The starting design is a 113-residue nanobody that lies across the helices and an adjoining strand of a UspA domain-containing protein from Jeongeupia. Structures and outcomes alike are computed, so every change in binding is a prediction rather than a measurement. Numbering is sequential along each chain, not by antibody convention.

Target: MTTILVPVDGSRQSMNAVEAALDFADYQPFDRLVLLNVQVPIVRGRSFMTDADVLAIYKAEADRAFEDACKTLEARGVRFEALAQPGPVAETIVRVAGEIGADHIYMGTRGYGAAISAMLGSVAGKVVGLSDLPVTLVN

Starting design: QVQLQESGGGLVQAGGSLRLSCAASGNIFSLSFMGWYRQAPGKEREFVAAIAWDDLTAYADSVKGRFTISRDNAKNTVYLQMNSLKPEDTAVYYCASFNNRYWGQGTQVTVSS

Co-folded model of the target and the binder:
Amino acid sequence: MTTILVPVDGSRQSMNAVEAALDFADYQPFDRLVLLNVQVPIVRGRSFMTDADVLAIYKAEADRAFEDACKTLEARGVRFEALAQPGPVAETIVRVAGEIGADHIYMGTRGYGAAISAMLGSVAGKVVGLSDLPVTLVN
Amino acid sequence: QVQLQESGGGLVQAGGSLRLSCAASGNIFSLSFMGWYRQAPGKEREFVAAIAWDDLTAYADSVKGRFTISRDNAKNTVYLQMNSLKPEDTAVYYCASFNNRYWGQGTQVTVSS
């Protein structure tokens, strides 16, 4: 069983990673595809929020992050799982990869918040440095 | 590809209890964000309860203290325990996934006085 992990944040680069995984399936086949959206926990102002407020924010962010990937995978008839997990982004990607037994990570070179002049976003750079797994970076 | 199936509805007397289940089937996905909604005849669908990662839950004011949402990730199932039921809880109850993209067919709950 070959499992791939595809972190998504709703950016074009994360969608390019989804598409790359699908386009290369003939050469790098997989049995299980897991989408991951990492949510940075709300700390600033948390004490003034109900759990319902926090949940609504996390849900809205996950909905935005997964929307295009889910549409694409469903249109192509591809089985997938979608996880939303809290934590530091790169570290959570690597942790989840280990927990699900992923064999390969496909991710965008950049995501939201990356400097426009940067060739490699800070999350992607950290994942490459932290991961023992193959990582395919997609523009 | 994801299919949601509700069960556990039925007819119950006021003050009674029911437990609804929502099983995810087909191509499996995470239950990170799941919710229950309800719709009475002639009314708009309204939020009932939601559950996210860990123990974060939220409830509509009208059901707080009477309803409890929970989940069993090993079974890909979300539950709604409904206690102290009132006639105004009569509705079709729907399970929904994150982004409200996947909905079940609904299960009827009827509470008689």
């Amino acid at each position: 069983m070959t499992t791939i992990l595809v972190p998504v944040d709703g950016s074009r680069q994360s969608m390019n990673a989804v598409e790359a995984a699908l386009d290369f399936a003939d050469y790098q086949p997989f049995d299980r595809l897991v989408l991951l959206n990492v949510q940075v926990p709300i700390v600033r102002g948390r004490s003034f929020m109900t759990d319902a407020d926090v949940l609504a924010i996390y849900k809205a962010e996950a909905d935005r992050a997964f929307e295009d990937a889910c549409k694409t995978l469903e249109a192509r008839g591809v089985r997938f799982e979608a996880l939303a997990q809290p934590g530091p982004v790169a570290e959570t990607i690597v942790r989840v990869a280990g927990e699900i037994g992923a064999d390969h990570i496909y991710m965008g070179t950049r995501g939201y918040g990356a400097a426009i002049s940067a060739m490699l976003g800070s999350v992607a750079g950290k994942v490459v440095g932290l991961s023992d797994l193959p990582v395919t970076l997609v523009n | 590809q994801v299919q949601l199936q509700e069960s556990g509805g039925g007819l119950v007397q006021a003050g009674g209890s029911l437990r609804l289940s929502c099983a995810a089937s087909g191509n499996i996905f995470s239950l990170s964000f799941m919710g229950w909604y309800r719709q009475a005849p002639g009314k708009e669908r309204e939020f009932v309860a939601a559950i996210a990662w860990d123990d974060l839950t939220a409830y509509a004011d009208s059901v707080k203290g009477r309803f409890t949402i929970s989940r069993d990730n090993a079974k890909n199932t979300v539950y709604l325990q409904m206690n102290s039921l009132k006639p105004e809880d009569t509705a079709v109850y729907y399970c929904a996934s994150f982004n409200n993209r996947y909905w079940g067919q609904g299960t009827q709950v009827t509470v008689s006085s």

In CDR1, Ser30 and Ser32 hydrogen-bond to the target's backbone at Ala82 and Ala84. CDR2 places Trp53 and Leu56 around target Tyr58, while CDR3 sets Phe98 against target Phe66 and Cys70, and Arg101 and Tyr102 against target Glu74. Each round alters the best design so far, called the parent.

In round 1, what p.Phe33Met produces is essentially unaltered predicted binding. The CDR1 phenylalanine contacts target Tyr58, Lys59, Ala62 and Ala84, whereas methionine keeps Tyr58 and adds Leu55. A flexible hydrophobic chain appears to serve about as well as a ring. The parent stays.

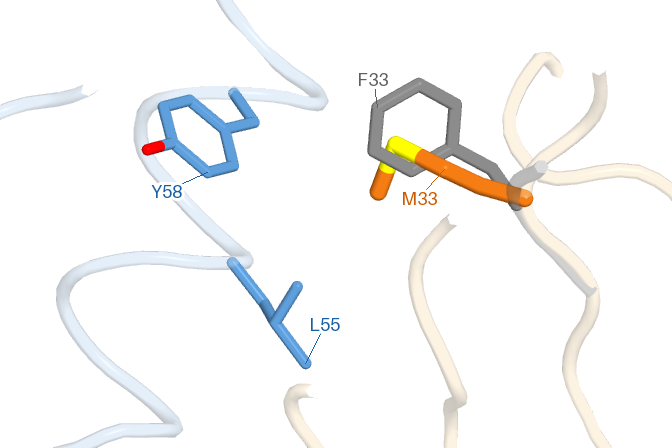
p.Phe33Met beside target Leu55 and Tyr58, with the old binder overlaid on the new pose, the old side chain gray, the new orange and target residues blue. Dashes in these pictures mark polar contacts in a single prediction; the text goes by what most predictions agree on, which may be fewer bonds.

In round 2, p.Ser32Phe/p.Asn99Met makes the predicted interaction stronger. Phe32 trades serine's hydrogen bond for packing across target Phe66, Ala82, Leu83 and Ala84. Met99 loses a backbone hydrogen bond to target Asp63 but still touches it and reaches Phe66. Covering this nonpolar patch plausibly outweighs the lost bonds, although neither swap is isolated. Both are carried forward.

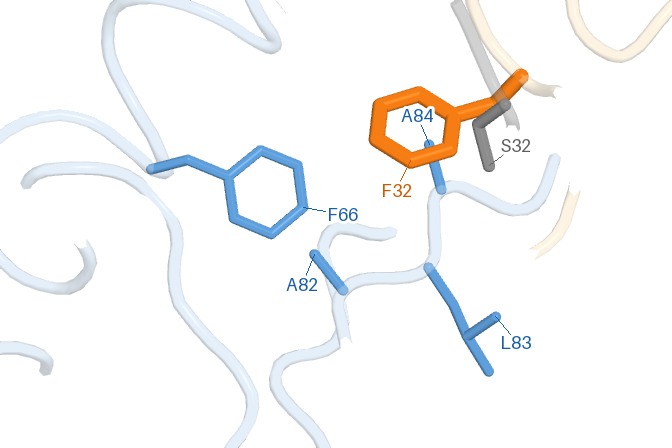
p.Ser32Phe with target Phe66, Ala82, Leu83 and Ala84.

For predicted binding, p.Leu56Lys/p.Met99Ile in round 3 is harmful. In the parent, Leu56 rests on target Asp51, Val54, Leu55 and Tyr58, and Met99 on Asp63 and Phe66. The variant has no reliable pose, so whether the new charge or the branched isoleucine is responsible remains open. Both are dropped.

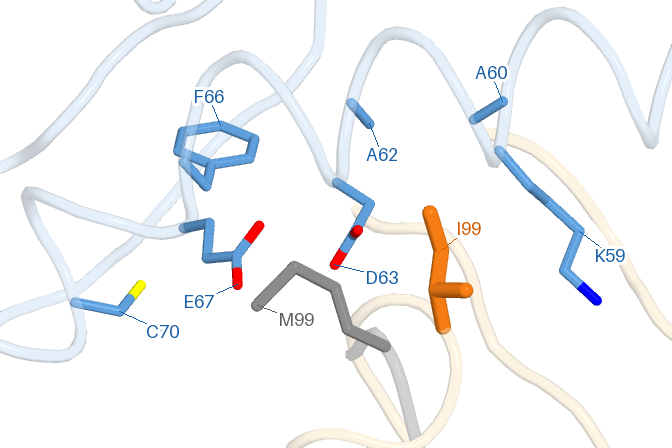
p.Met99Ile near target Asp63, Phe66 and Glu67.

Round 4 tests p.Leu56Gln, which is predicted to be severely detrimental. Again the complex cannot be placed with confidence. Glutamine is close to leucine in size but polar, suggesting that target Val54, Leu55 and Tyr58 need a hydrophobic partner. Leu56 is retained.

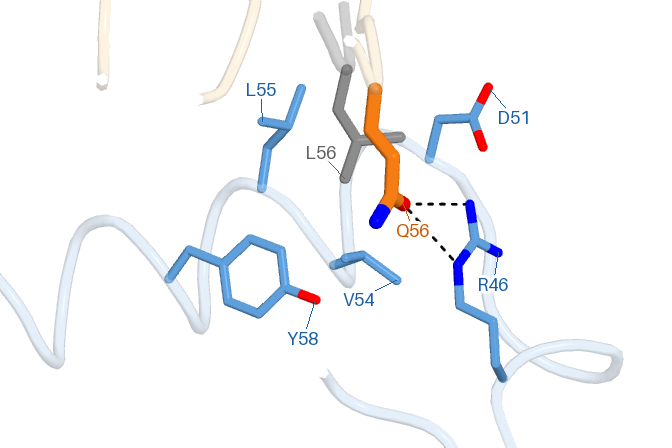
p.Leu56Gln near target Asp51, Val54, Leu55 and Tyr58.

The binder with p.Tyr102Arg, in round 5, is expected to underperform the parent. Tyrosine hydrogen-bonds to target Glu74, but arginine finds no lasting contact despite its complementary charge. Binder Phe98 also loses target Phe66 and Cys70, so the tyrosine may help position CDR3. It stays.

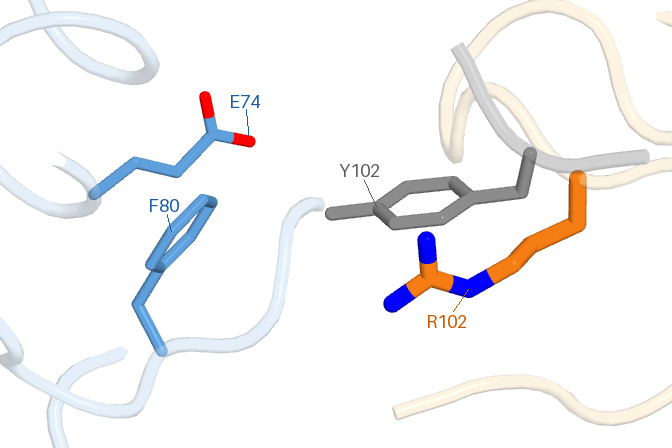
p.Tyr102Arg with target Glu74 and Phe80.

In round 6, p.Phe32Trp/p.Leu56Phe produces weaker predicted binding. Trp32 gains target Ala62 but gives up Ala82 and Leu83, and Phe56 loses target Tyr58. Either larger side chain may fit less well, and neither is kept.

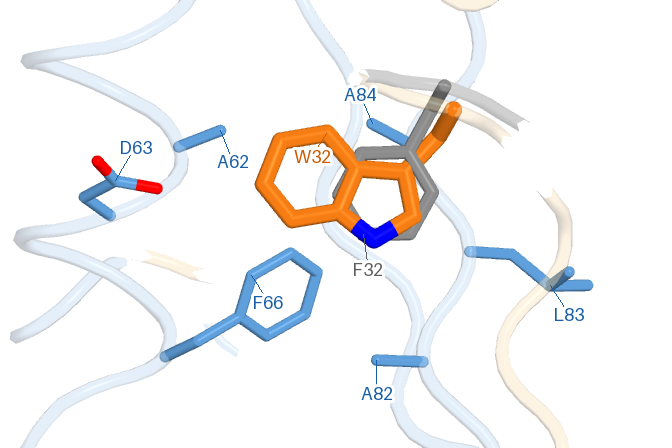
p.Phe32Trp among target Ala62, Phe66, Ala82, Leu83 and Ala84.

Relative to the parent, p.Ile51Gln/p.Thr57Arg in round 7 strengthens the modelled interaction. Both CDR2 positions are peripheral: before and after, 51 only grazes target Leu55, and 57 grazes target Asp51 and Leu55. Arginine could be attracted to that aspartate, but no salt bridge appears, and the contacts do not explain the gain. The pair enters the parent.

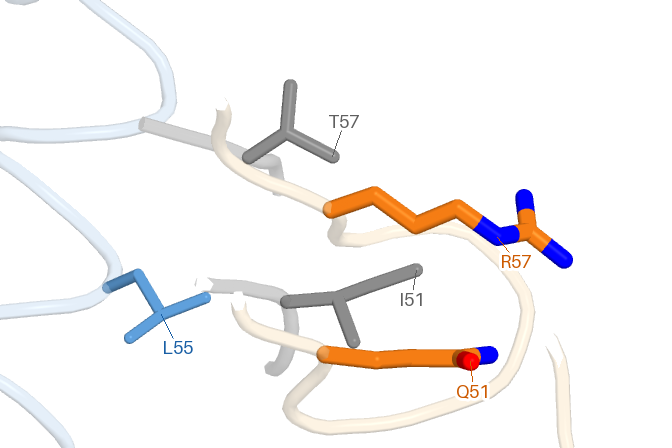
p.Ile51Gln/p.Thr57Arg beside target Leu55.

Round 8 brings p.Phe32Ile/p.Phe98Tyr, which harms predicted binding. Ile32 keeps only target Leu83 and Ala84. Tyr98 holds target Phe66 but exchanges Cys70 and Ala82 for Ala62 and Ala84, perhaps because its hydroxyl suits the original nonpolar site poorly. The parent is unchanged.

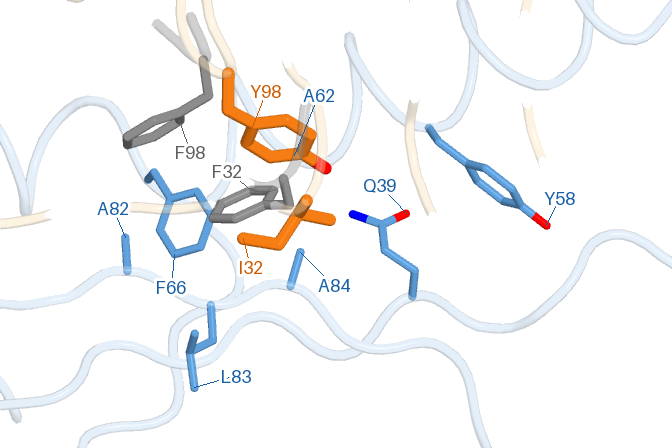
p.Phe32Ile/p.Phe98Tyr with target Ala62, Phe66, Ala82, Leu83 and Ala84.

As far as computed binding goes, p.Phe32Val in round 9 is roughly neutral. Valine touches only target Ala84, giving up Phe66, Ala82 and Leu83. The ring at 32 thus seems dispensable, which casts suspicion on Tyr98 in the previous round without proving it responsible. Phe32 remains.

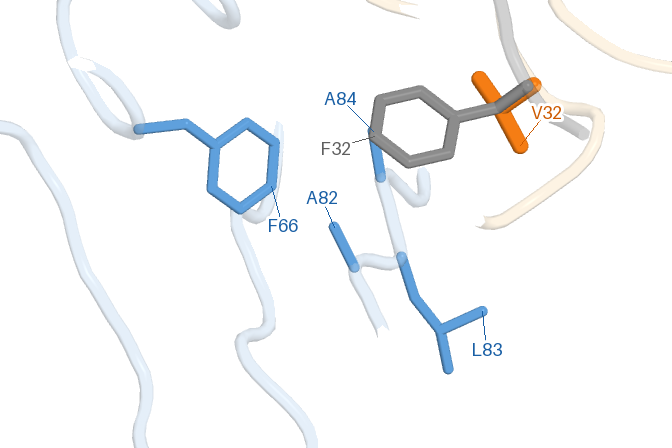
p.Phe32Val with target Phe66, Ala82, Leu83 and Ala84.

In round 10, the binder with p.Ala52Met is predicted to outbind the parent. The CDR2 alanine reaches only target Leu55, while methionine extends to Tyr58 and Lys59. Binder Phe33 cedes target Tyr58 and Ala62, and binder Phe29 gains target Ile100. The longer chain probably fills space along the helix. Met52 is carried forward.

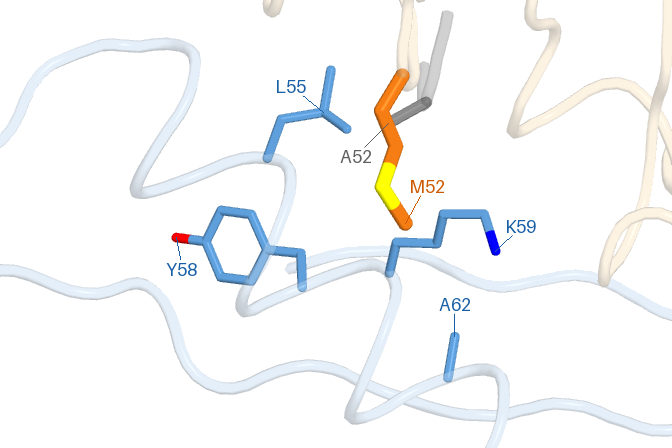
p.Ala52Met against target Leu55, Tyr58, Lys59 and Ala62.

What p.Gln51Ile/p.Met99Asn produces in round 11 is much weaker predicted binding. Both swaps restore starting residues. Position 51 loses its faint contact with target Leu55, and Asn99 keeps target Asp63 but not Phe66 or Glu67. Binder Gln1 also leaves target Arg79 and Phe80. Lost methionine packing is a plausible cause, though not an isolated one. Neither reversion is kept.

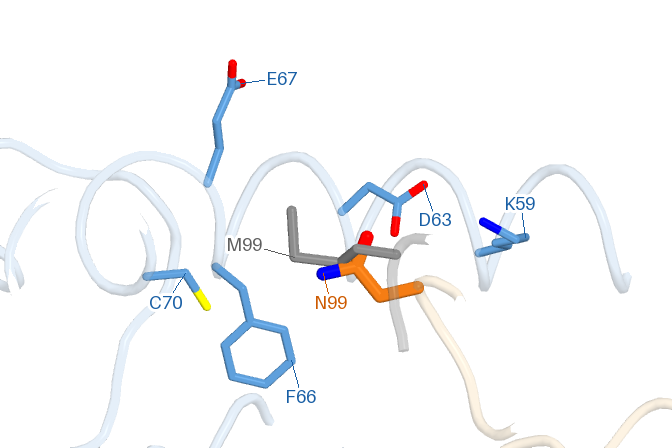
p.Met99Asn near target Asp63, Phe66 and Glu67.

In round 12, p.Phe32Met/p.Phe98Leu makes the modelled interaction weaker. Met32 merely brushes target Leu83, Leu98 holds none of phenylalanine's contacts with target Phe66, Cys70, Phe80 and Ala82, and the binder shifts. Since position 32 tolerates valine, losing the ring at 98 is the likelier cause. The parent stands.

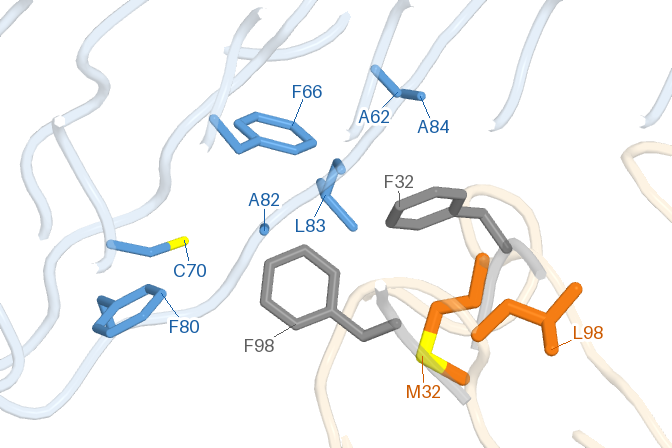
p.Phe32Met/p.Phe98Leu with target Phe66, Cys70, Phe80, Ala82 and Leu83.

For predicted binding, p.Ser30Arg/p.Asn100Asp in round 13 is unfavorable. Arg30 forms a salt bridge with target Glu81 and packs on Leu83, but approaches the like-charged target Arg32 and lacks serine's backbone pairing with Ala82. Asp100 turns a marginal contact with target Lys59 into a salt bridge. Exposed ion pairs often contribute little, and these apparently fail to offset the costs. Both swaps are discarded.

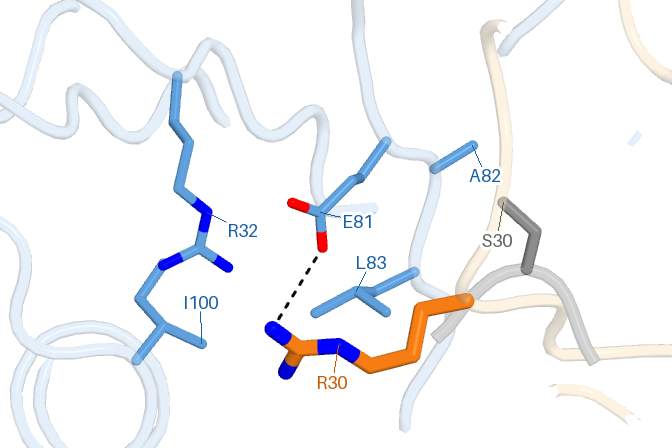
p.Ser30Arg near target Arg32, Glu81, Ala82 and Leu83.

Round 14 tests p.Leu56Thr/p.Arg57Gly, which is computed to be detrimental. Thr56 loses leucine's hold on target Asp51, Val54, Leu55 and Tyr58, Gly57 just skims Asp51, and the pose moves. This fits a need for leucine at 56, although glycine may also loosen the loop. Neither is adopted.

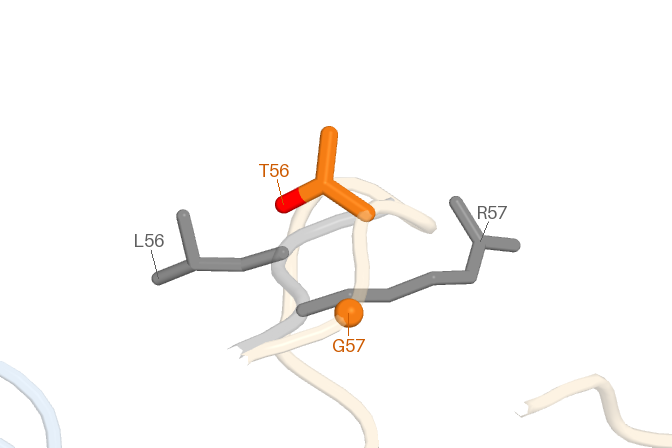
p.Leu56Thr/p.Arg57Gly with the old binder overlaid on the new pose and no target residue near enough to draw.

In round 15, the binder with p.Met52Phe/p.Ala58Val is predicted to underperform the parent by a wide margin. Phe52 keeps target Leu55 and Tyr58 but loses Lys59, and binder position 58 moves from target Ala52 to Asp51. Binder Gln1 and Phe29 lose target Phe80 and Ile100, respectively. Rigid bulk at either position may disturb the whole fit, and both swaps are rejected.

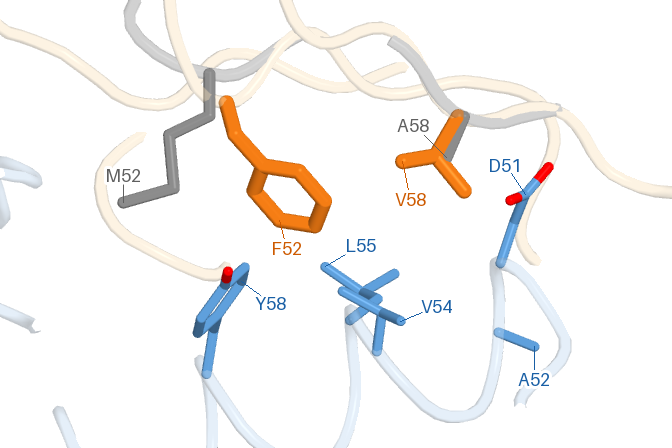
p.Met52Phe/p.Ala58Val near target Asp51, Ala52, Leu55 and Tyr58, with the old binder overlaid on the new pose.

The best design overall is that of round 10, carrying p.Ser32Phe/p.Ile51Gln/p.Ala52Met/p.Thr57Arg/p.Asn99Met. Its predicted binding is far better than that of the start, with moderate confidence in the modelled interface.

Final design: QVQLQESGGGLVQAGGSLRLSCAASGNIFSLFFMGWYRQAPGKEREFVAAQMWDDLRAYADSVKGRFTISRDNAKNTVYLQMNSLKPEDTAVYYCASFMNRYWGQGTQVTVSS

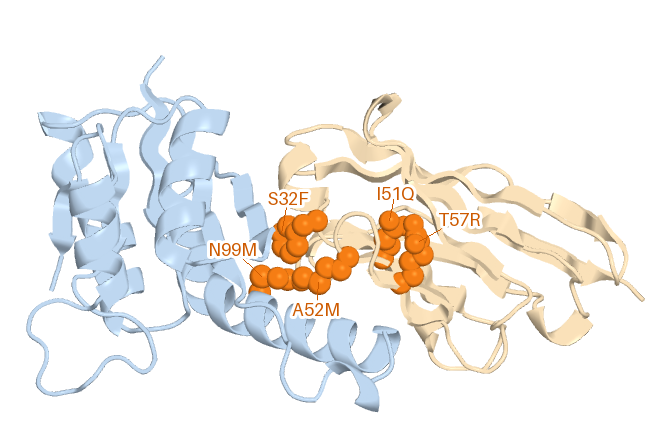
The final complex, with the target pale blue, the binder pale orange and side chains that differ from the start as orange spheres.

The predictions favor hydrophobic coverage of two target patches. Around target Leu55 and Tyr58, they favor leucine at binder position 56 and methionine at 52, alongside the untested Trp53. Around target Phe66, they favor Phe98 and Met99, although both are varied only in pairs. Binder positions 32 and 33 are more forgiving, accepting valine and methionine, respectively, in place of phenylalanine. At the margins, the preferred designs keep Ser30 paired with the target's strand, Arg101 bridged to target Glu74, Tyr102, and the Gln51/Arg57 pair. The clearest things to avoid are a polar residue at 56 and arginine at 102. Paired swaps also argue against extra bulk at 52, 56 or 58, and against adding salt bridges at the cost of backbone pairing.